Client: The target is protein YciN from Escherichia coli O157:H7.

Target sequence: MNKETQPIDRETLLKEANKIIREHEDTLAGIEATGVTQRNGVLVFTGDYFLDEQGLPTAKSTAVFNMFKHLAHVLSEKYHLVD

Starting minibinder: SPRALIELLEYLAEEIEKRGLSKVDVAVIEAYVAEAAEKVRGLSREQQERRYRALKEFFEEYLSASNQ

Co-folded model of the target and the binder:
């Protein structure tokens, strides 16, 4: 049987996303998904990427990018955004 | 468009096709580029060029490490 996604609203989805973030972070907090959009069946999370004052990536930017990629993979298989 | 942005987009398009990146990975990459583009709005052409070049270097390192 093919797996179907369940509908979810934006507020609840962000709560689930941030729960996953806390479960996968080491002791250093700060990464937060503050927005989400849906595009071609993919949930795309956004938030502070911790770019420096010059707009350049930092080591934390890499961690954010990897976490949002993980959220997109995990949550897009479970949910689709409705509103 | 800044020349460095064009070079970044051409690089990403080539890597996406060459590596067969999933639609999930493509969407995340595109969102990151879009966020970076918002951060450079209103900056000088030289500053924009530098930032897009740095972003291309970021993806070069990121994708290189992903190959193991």

Consultant: All structures here are modeled, so every effect on binding is a prediction rather than a measurement.

Client: The first round makes the replacement K23N, in the binder's second helix. What happens?

Consultant: Predicted affinity decreases. K23 hydrogen-bonds to the backbone of target N40 and rests against target V42, whereas the asparagine variant cannot be placed reliably on the target. The shorter side chain may lack the reach to do both jobs. The starting design remains the template, meaning the best design so far, on which the next round builds.

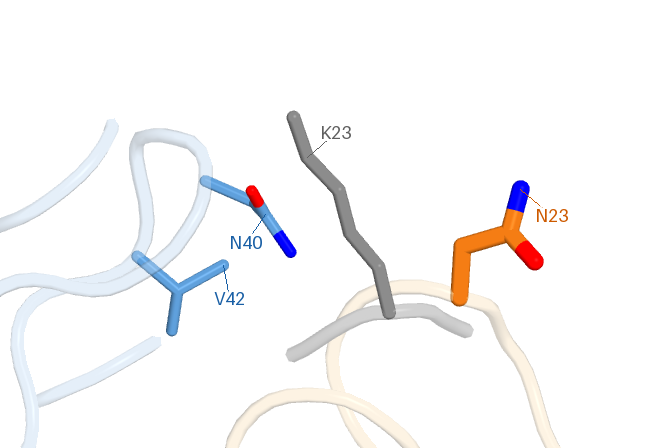
K23N beside target N40 and V42, with the old side chain in gray, the new one in orange and the target's residues in blue. Dashes in these pictures mark polar contacts in a single prediction; a bond that most other predictions lack is treated as absent in the text.

Client: What about I29V, further along that helix?

Consultant: It scores slightly below the template. I29 lies against the ring of target F65. Valine keeps the branched shape but has one carbon fewer, so it may cover the ring less well, though the modeled binding arrangement is too uncertain to confirm that. Isoleucine stays.

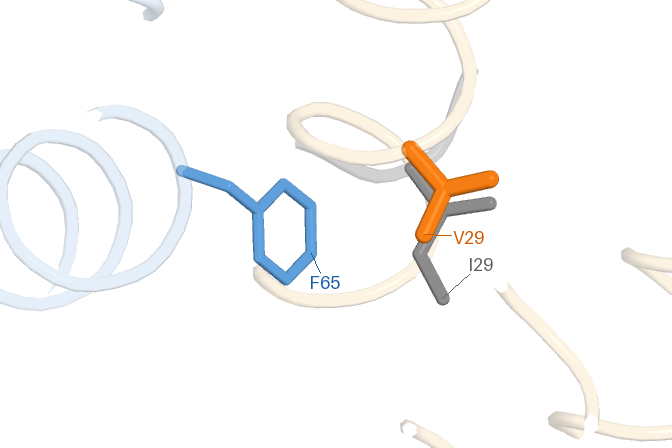
I29V shown with target F65.

Client: How does Y62F, in the third helix, compare?

Consultant: It is inferior by the score. Binder Y62 meets target F65 and forms hydrogen bonds with target N66 and K69. Phenylalanine keeps the ring but lacks the hydroxyl, and no dependable complex emerges for it. That suggests the polar tip matters, and the template retains tyrosine.

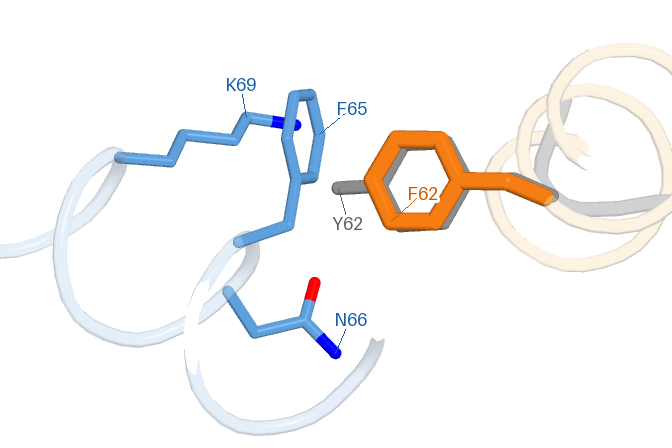
Y62F with target F65, N66 and K69.

Client: And the same exchange in the second helix, Y32F?

Consultant: Predicted affinity increases. Y32 contacts target Y49 and F65; phenylalanine keeps both and adds target L51 and P57. Elsewhere, binder Y62 gains contact with target T62. These neighbors of position 32 are largely nonpolar, so they probably suit a ring with no hydroxyl to bury. The same exchange can thus go either way, depending on its surroundings. F32 enters the template.

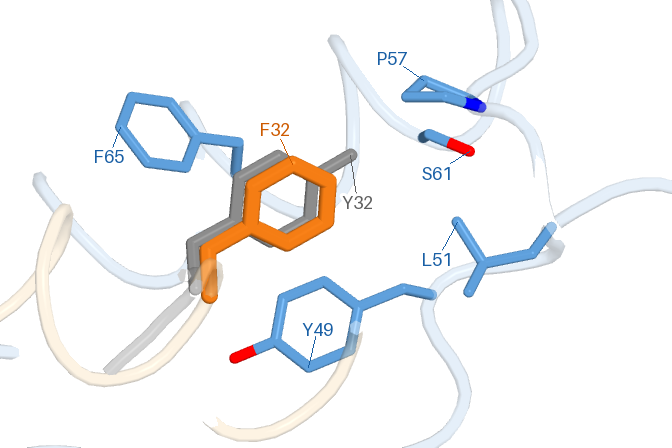
Y32F among target Y49, L51, P57, S61 and F65.

Client: This round pairs L43K, in a binder loop, with F58Y, in the third helix. What is the result?

Consultant: The pair scores above the template, and both are carried forward. Y58 keeps the contact with target P57 and turns simple packing against target T62 into a hydrogen bond. Neither residue at binder position 43 touches the target consistently. Meanwhile, binder L55 gains contact with target P57, and binder D25 stops packing against target K69. The new hydrogen bond is a plausible contributor, but the effects of the two replacements cannot be separated.

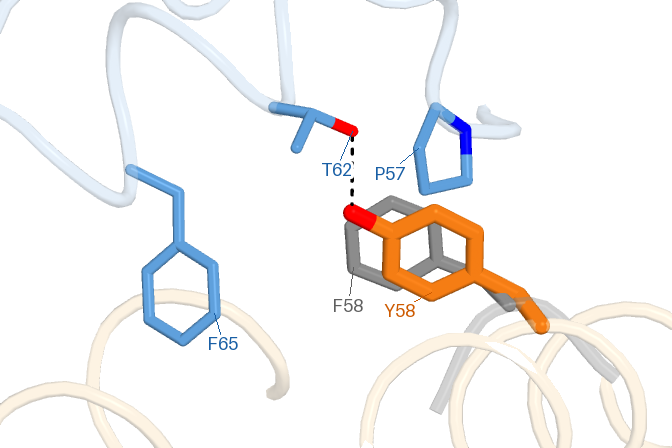
F58Y near target P57, T62 and F65.

Client: What does R51Y do in the third helix?

Consultant: Predicted affinity is about unchanged. R51 leans on target Q54 and hydrogen-bonds to its backbone. Tyrosine bonds instead to the backbone of target G55 and lies against G55 and L56. Binder D25 and Y62 gain some packing, but the losses include binder K23's hydrogen bond to target N40 and binder E30's salt bridge to target R39. Gains and losses may cancel, and R51 stays.

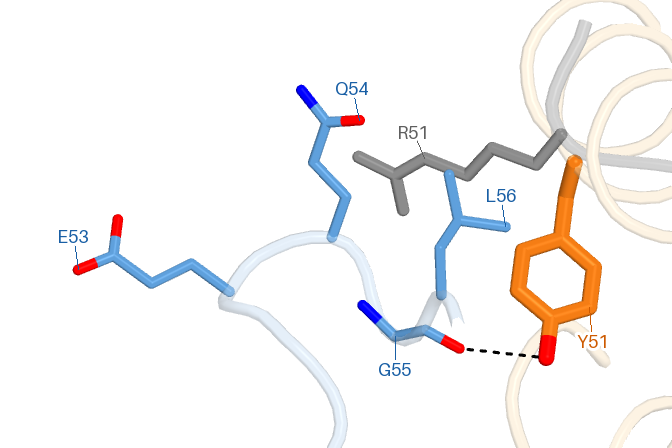
R51Y alongside target E53, Q54, G55 and L56.

Client: Back in the second helix, how does K23L fare?

Consultant: It scores far below the template. Leucine cannot make lysine's hydrogen bond to the backbone of target N40, and it only grazes target V42. Its neighbors shift too: binder V24 loses target A72 and H73, while binder D25 loses its hydrogen bond to H73 and gains a salt bridge to target K69. Together with K23N, this suggests the position needs both length and a polar tip. Lysine is kept.

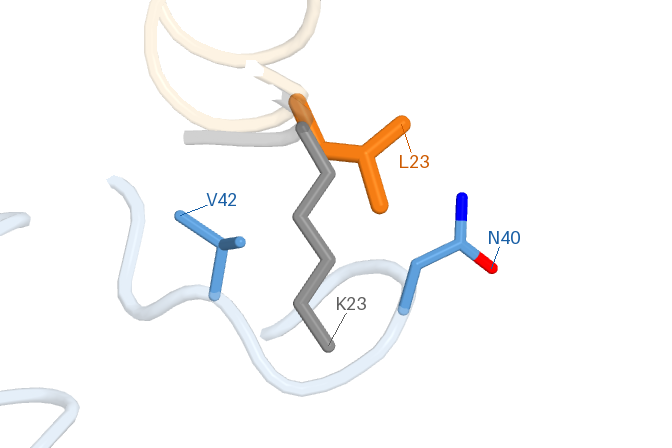
K23L with target N40 and V42.

Client: And V24T, next door?

Consultant: Predicted affinity increases slightly, so T24 joins the template. Threonine has nearly the shape of valine, with a hydroxyl in place of a methyl group, and it touches the same target residues, V42, A72 and H73. The contacts do not explain the small gain.

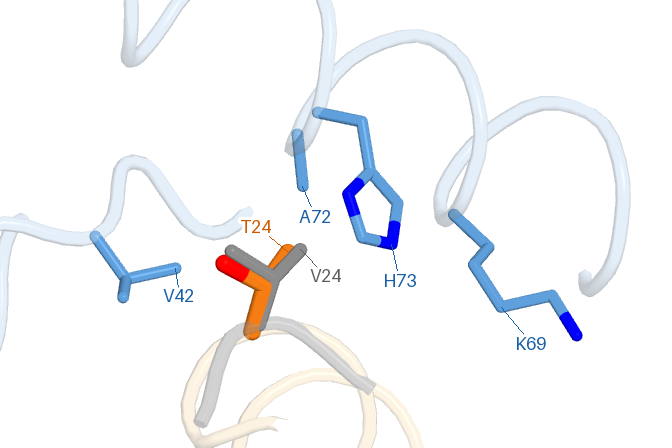
V24T beside target V42, K69, A72 and H73.

Client: What comes of R50S, in the third helix?

Consultant: It scores about level with the template. Neither arginine nor serine holds a lasting contact with the target here, which may be why shedding a long, charged side chain matters so little. Binder R51 picks up contact with target L56, without evident benefit. R50 remains.

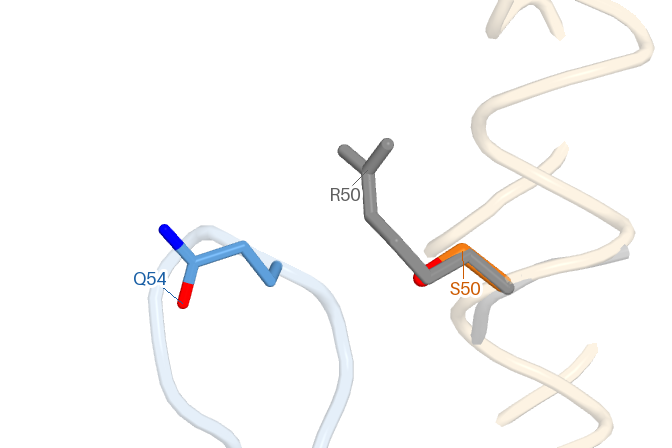
R50S shown with target Q54.

Client: How about R51H?

Consultant: It is slightly superior by the score and is adopted. Histidine keeps the hydrogen bond to the backbone of target Q54, gives up arginine's bond to that side chain, and shifts its packing from Q54 to target G55 and L56. Binder K43 also gains a hydrogen bond to the backbone of target E53. A compact polar ring may fit this target loop a little more neatly.

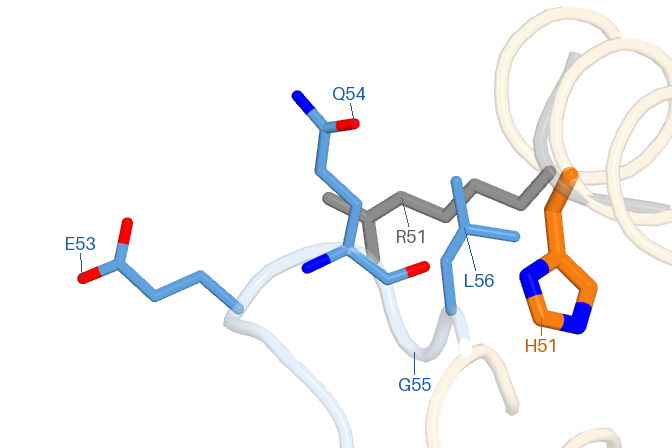
R51H with target E53, Q54, G55 and L56.

Client: The next round makes E30Q, in the second helix. Where does it land?

Consultant: Predicted affinity hardly moves. E30 forms a salt bridge with target R39, while the neutral glutamine only brushes that residue, and binder H51 also loses contact with target L56. The salt bridge seems to contribute little, perhaps because water competes for both charges. The template keeps E30.

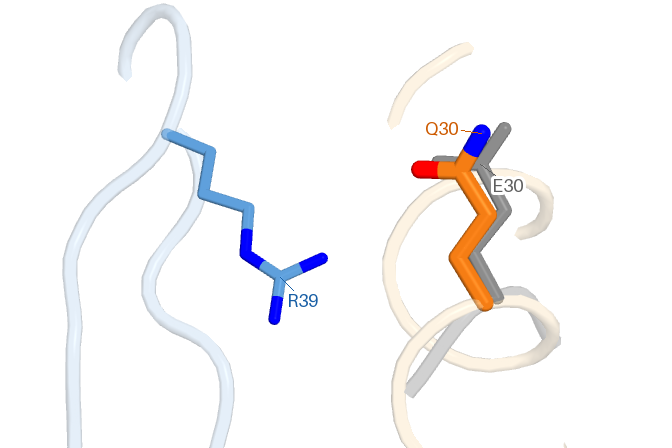
E30Q beside target R39.

Client: What happens with H51Y on the current template?

Consultant: Predicted affinity decreases. Both rings rest on target G55 and L56, but the backbone hydrogen bond moves from target Q54 to G55. Binder F32, E35 and K43 lose their contacts with target L51, Y49 and E53, respectively, although binder D25 gains a salt bridge to target K69. The longer ring may unsettle the fit nearby. Tyrosine roughly matches arginine in the earlier round, but the comparison is now with histidine, which stays.

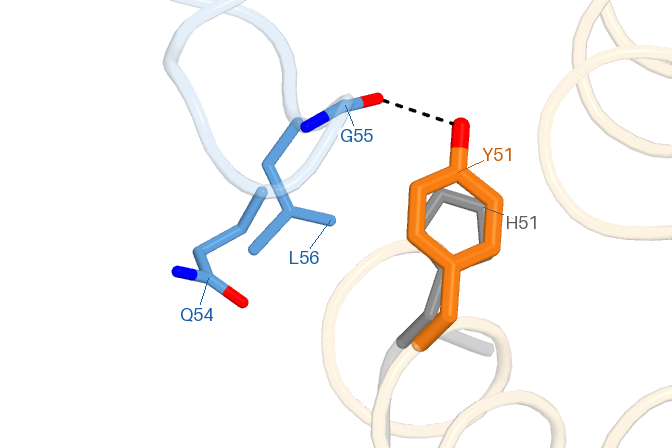
H51Y near target Q54, G55 and L56.

Client: And T24V, which restores the original residue?

Consultant: The two designs are about equal by the score. Valine meets target V42, A72 and H73 just as threonine does, though binder K43 loses its hydrogen bond to target E53. T24 is retained, but its earlier advantage looks marginal, and either small branched residue seems acceptable.

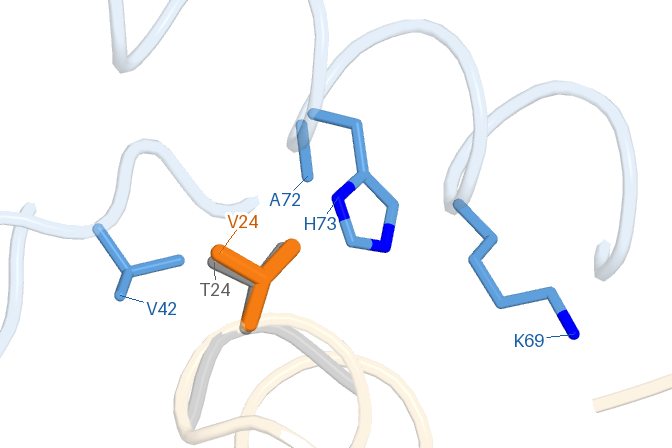
T24V with target V42, K69, A72 and H73.

Client: What is the effect of Y58S?

Consultant: That variant scores below the template. Serine still touches target P57 but does not make tyrosine's hydrogen bond to target T62. Binder F32 also loses P57, and binder H51 loses its bond to target Q54 and its contact with target L56. A hydroxyl alone is apparently not enough: the ring probably carries it to the right distance while filling space. Y58 stays.

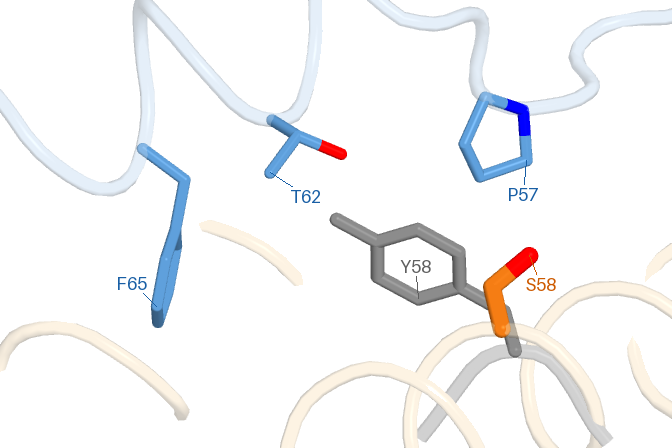
Y58S beside target P57, T62 and F65.

Client: This round combines K39A, in the second helix, with H51Y. How does it do?

Consultant: The combination is inferior by the score, and neither replacement is kept. Binder K39 lies along target L51 and G55, which alanine scarcely reaches. Tyrosine again moves the backbone hydrogen bond from target Q54 to G55, and binder K43 loses its bond to target E53. Since H51Y alone already lowers predicted affinity, the cost of K39A, if any, is unclear.

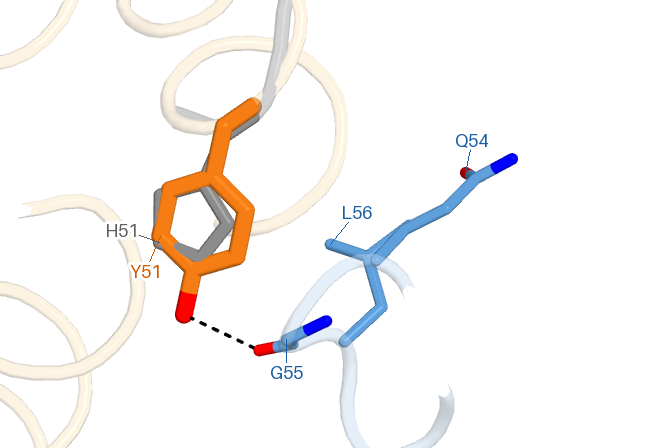
H51Y shown with target Q54, G55 and L56.

Client: What about T24W?

Consultant: Predicted affinity decreases sharply. Tryptophan keeps threonine's contacts with target V42, A72 and H73, adds target M1 and S76, and hydrogen-bonds to S76. Other contacts appear nearby, while binder F59 loses target F65. These changes do not readily explain so large a drop, though the bulky ring may disturb how the helices sit. A busier interface need not be a better one, and T24 remains.

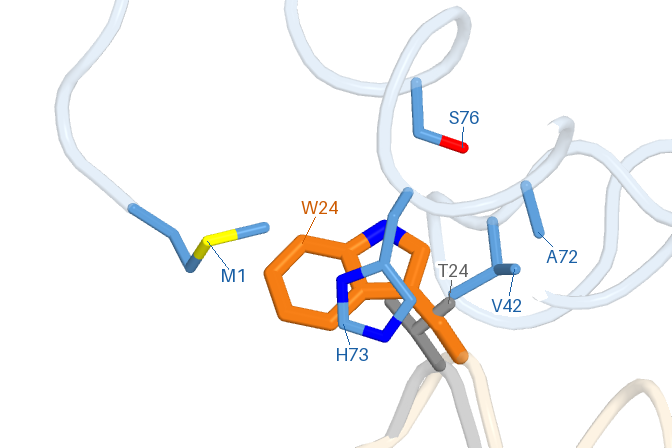
T24W among target M1, V42, A72, H73 and S76.

Client: How does V28A, in the second helix, turn out?

Consultant: It scores slightly above the template and is carried forward. V28 touches target F65 and K69, whereas alanine keeps only K69. Binder T24, K43 and F59 also lose contacts with target V42, E53 and F65, respectively. Those losses do not account for a gain; one possibility is that the smaller side chain relieves crowding.

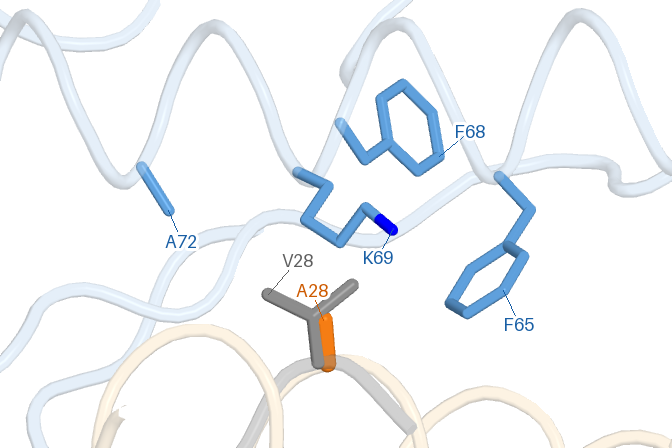
V28A with target F65, F68, K69 and A72.

Client: Now E35V, A36L and V40A come together, all in the second helix. What follows?

Consultant: Predicted affinity increases slightly, and all three enter the template. V35 keeps glutamate's contact with target Y49. Where A36 only skims target L51 and G55, leucine settles against target L51 and P57. V40 has a faint contact with target Q54, and A40 has none that persists. Binder K43 gains a hydrogen bond to the backbone of Q54 and binder L55 reaches target L56, while binder F32 loses target L51. Fuller nonpolar coverage of the target loop may help, but no single replacement can take the credit.

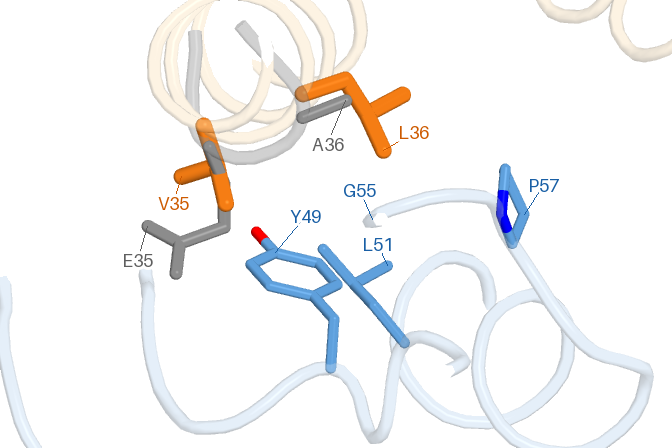
A36L and E35V near target Y49, L51, G55 and P57.

Client: And A31Y, in the same helix?

Consultant: The score is essentially the same. A31 makes only glancing contact with target R39 and V44, whereas tyrosine spreads over target T37, V44 and T46. Binder I29 loses target F65, however, which may offset the added surface. A31 stays.

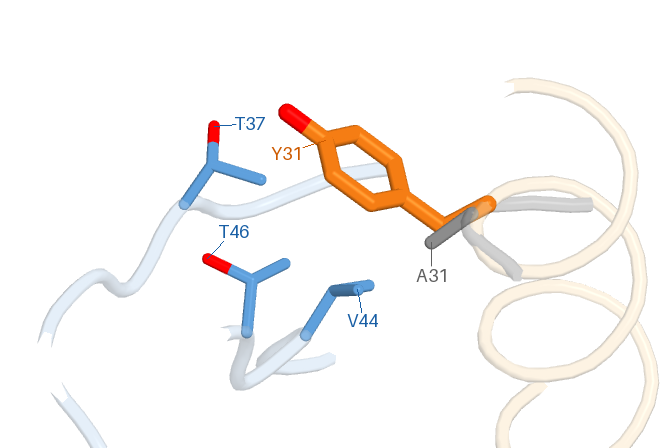
A31Y beside target T37, V44 and T46.

Client: Which design is best overall?

Consultant: The current template, which scores far above the starting design and has a confidently modeled interface. It carries V24T, V28A, Y32F, E35V, A36L, V40A, L43K, R51H and F58Y.

Its sequence: SPRALIELLEYLAEEIEKRGLSKTDVAAIEAFVAVLAEKARGKSREQQERHYRALKEYFEEYLSASNQ

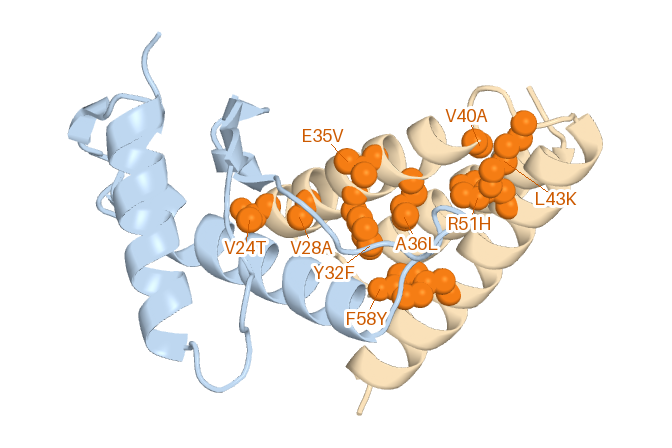
The whole final complex, with the target in pale blue, the binder in pale orange and the side chains that differ from the start as orange spheres.

Client: So what does this target want from a binder?

Consultant: The predictions favor a nonpolar center over target Y49, L51, L56, P57 and F65, supplied by binder I29, F32, V35, L36 and L55. The clearest evidence there is for phenylalanine over tyrosine at 32, with a slight preference for isoleucine over valine at 29. V35 and L36 are supported only as part of a group.

Around that center, they favor side chains with the reach to make particular hydrogen bonds: binder K23 to the backbone of target N40, binder Y58 to target T62, and binder Y62 to target N66 and K69. Histidine is preferred at binder position 51, beside target G55 and L56, although its bond to target Q54 is absent from the final model. Small residues suit binder positions 24, where threonine or valine serves, and 28, where alanine has a slight edge. The replacements tried at binder positions 30, 31 and 50 make little difference.

The binder changes to avoid, by these predictions, are asparagine or leucine at 23, tryptophan at 24, tyrosine in place of histidine at 51, and removal of the ring at 58 or the hydroxyl at 62.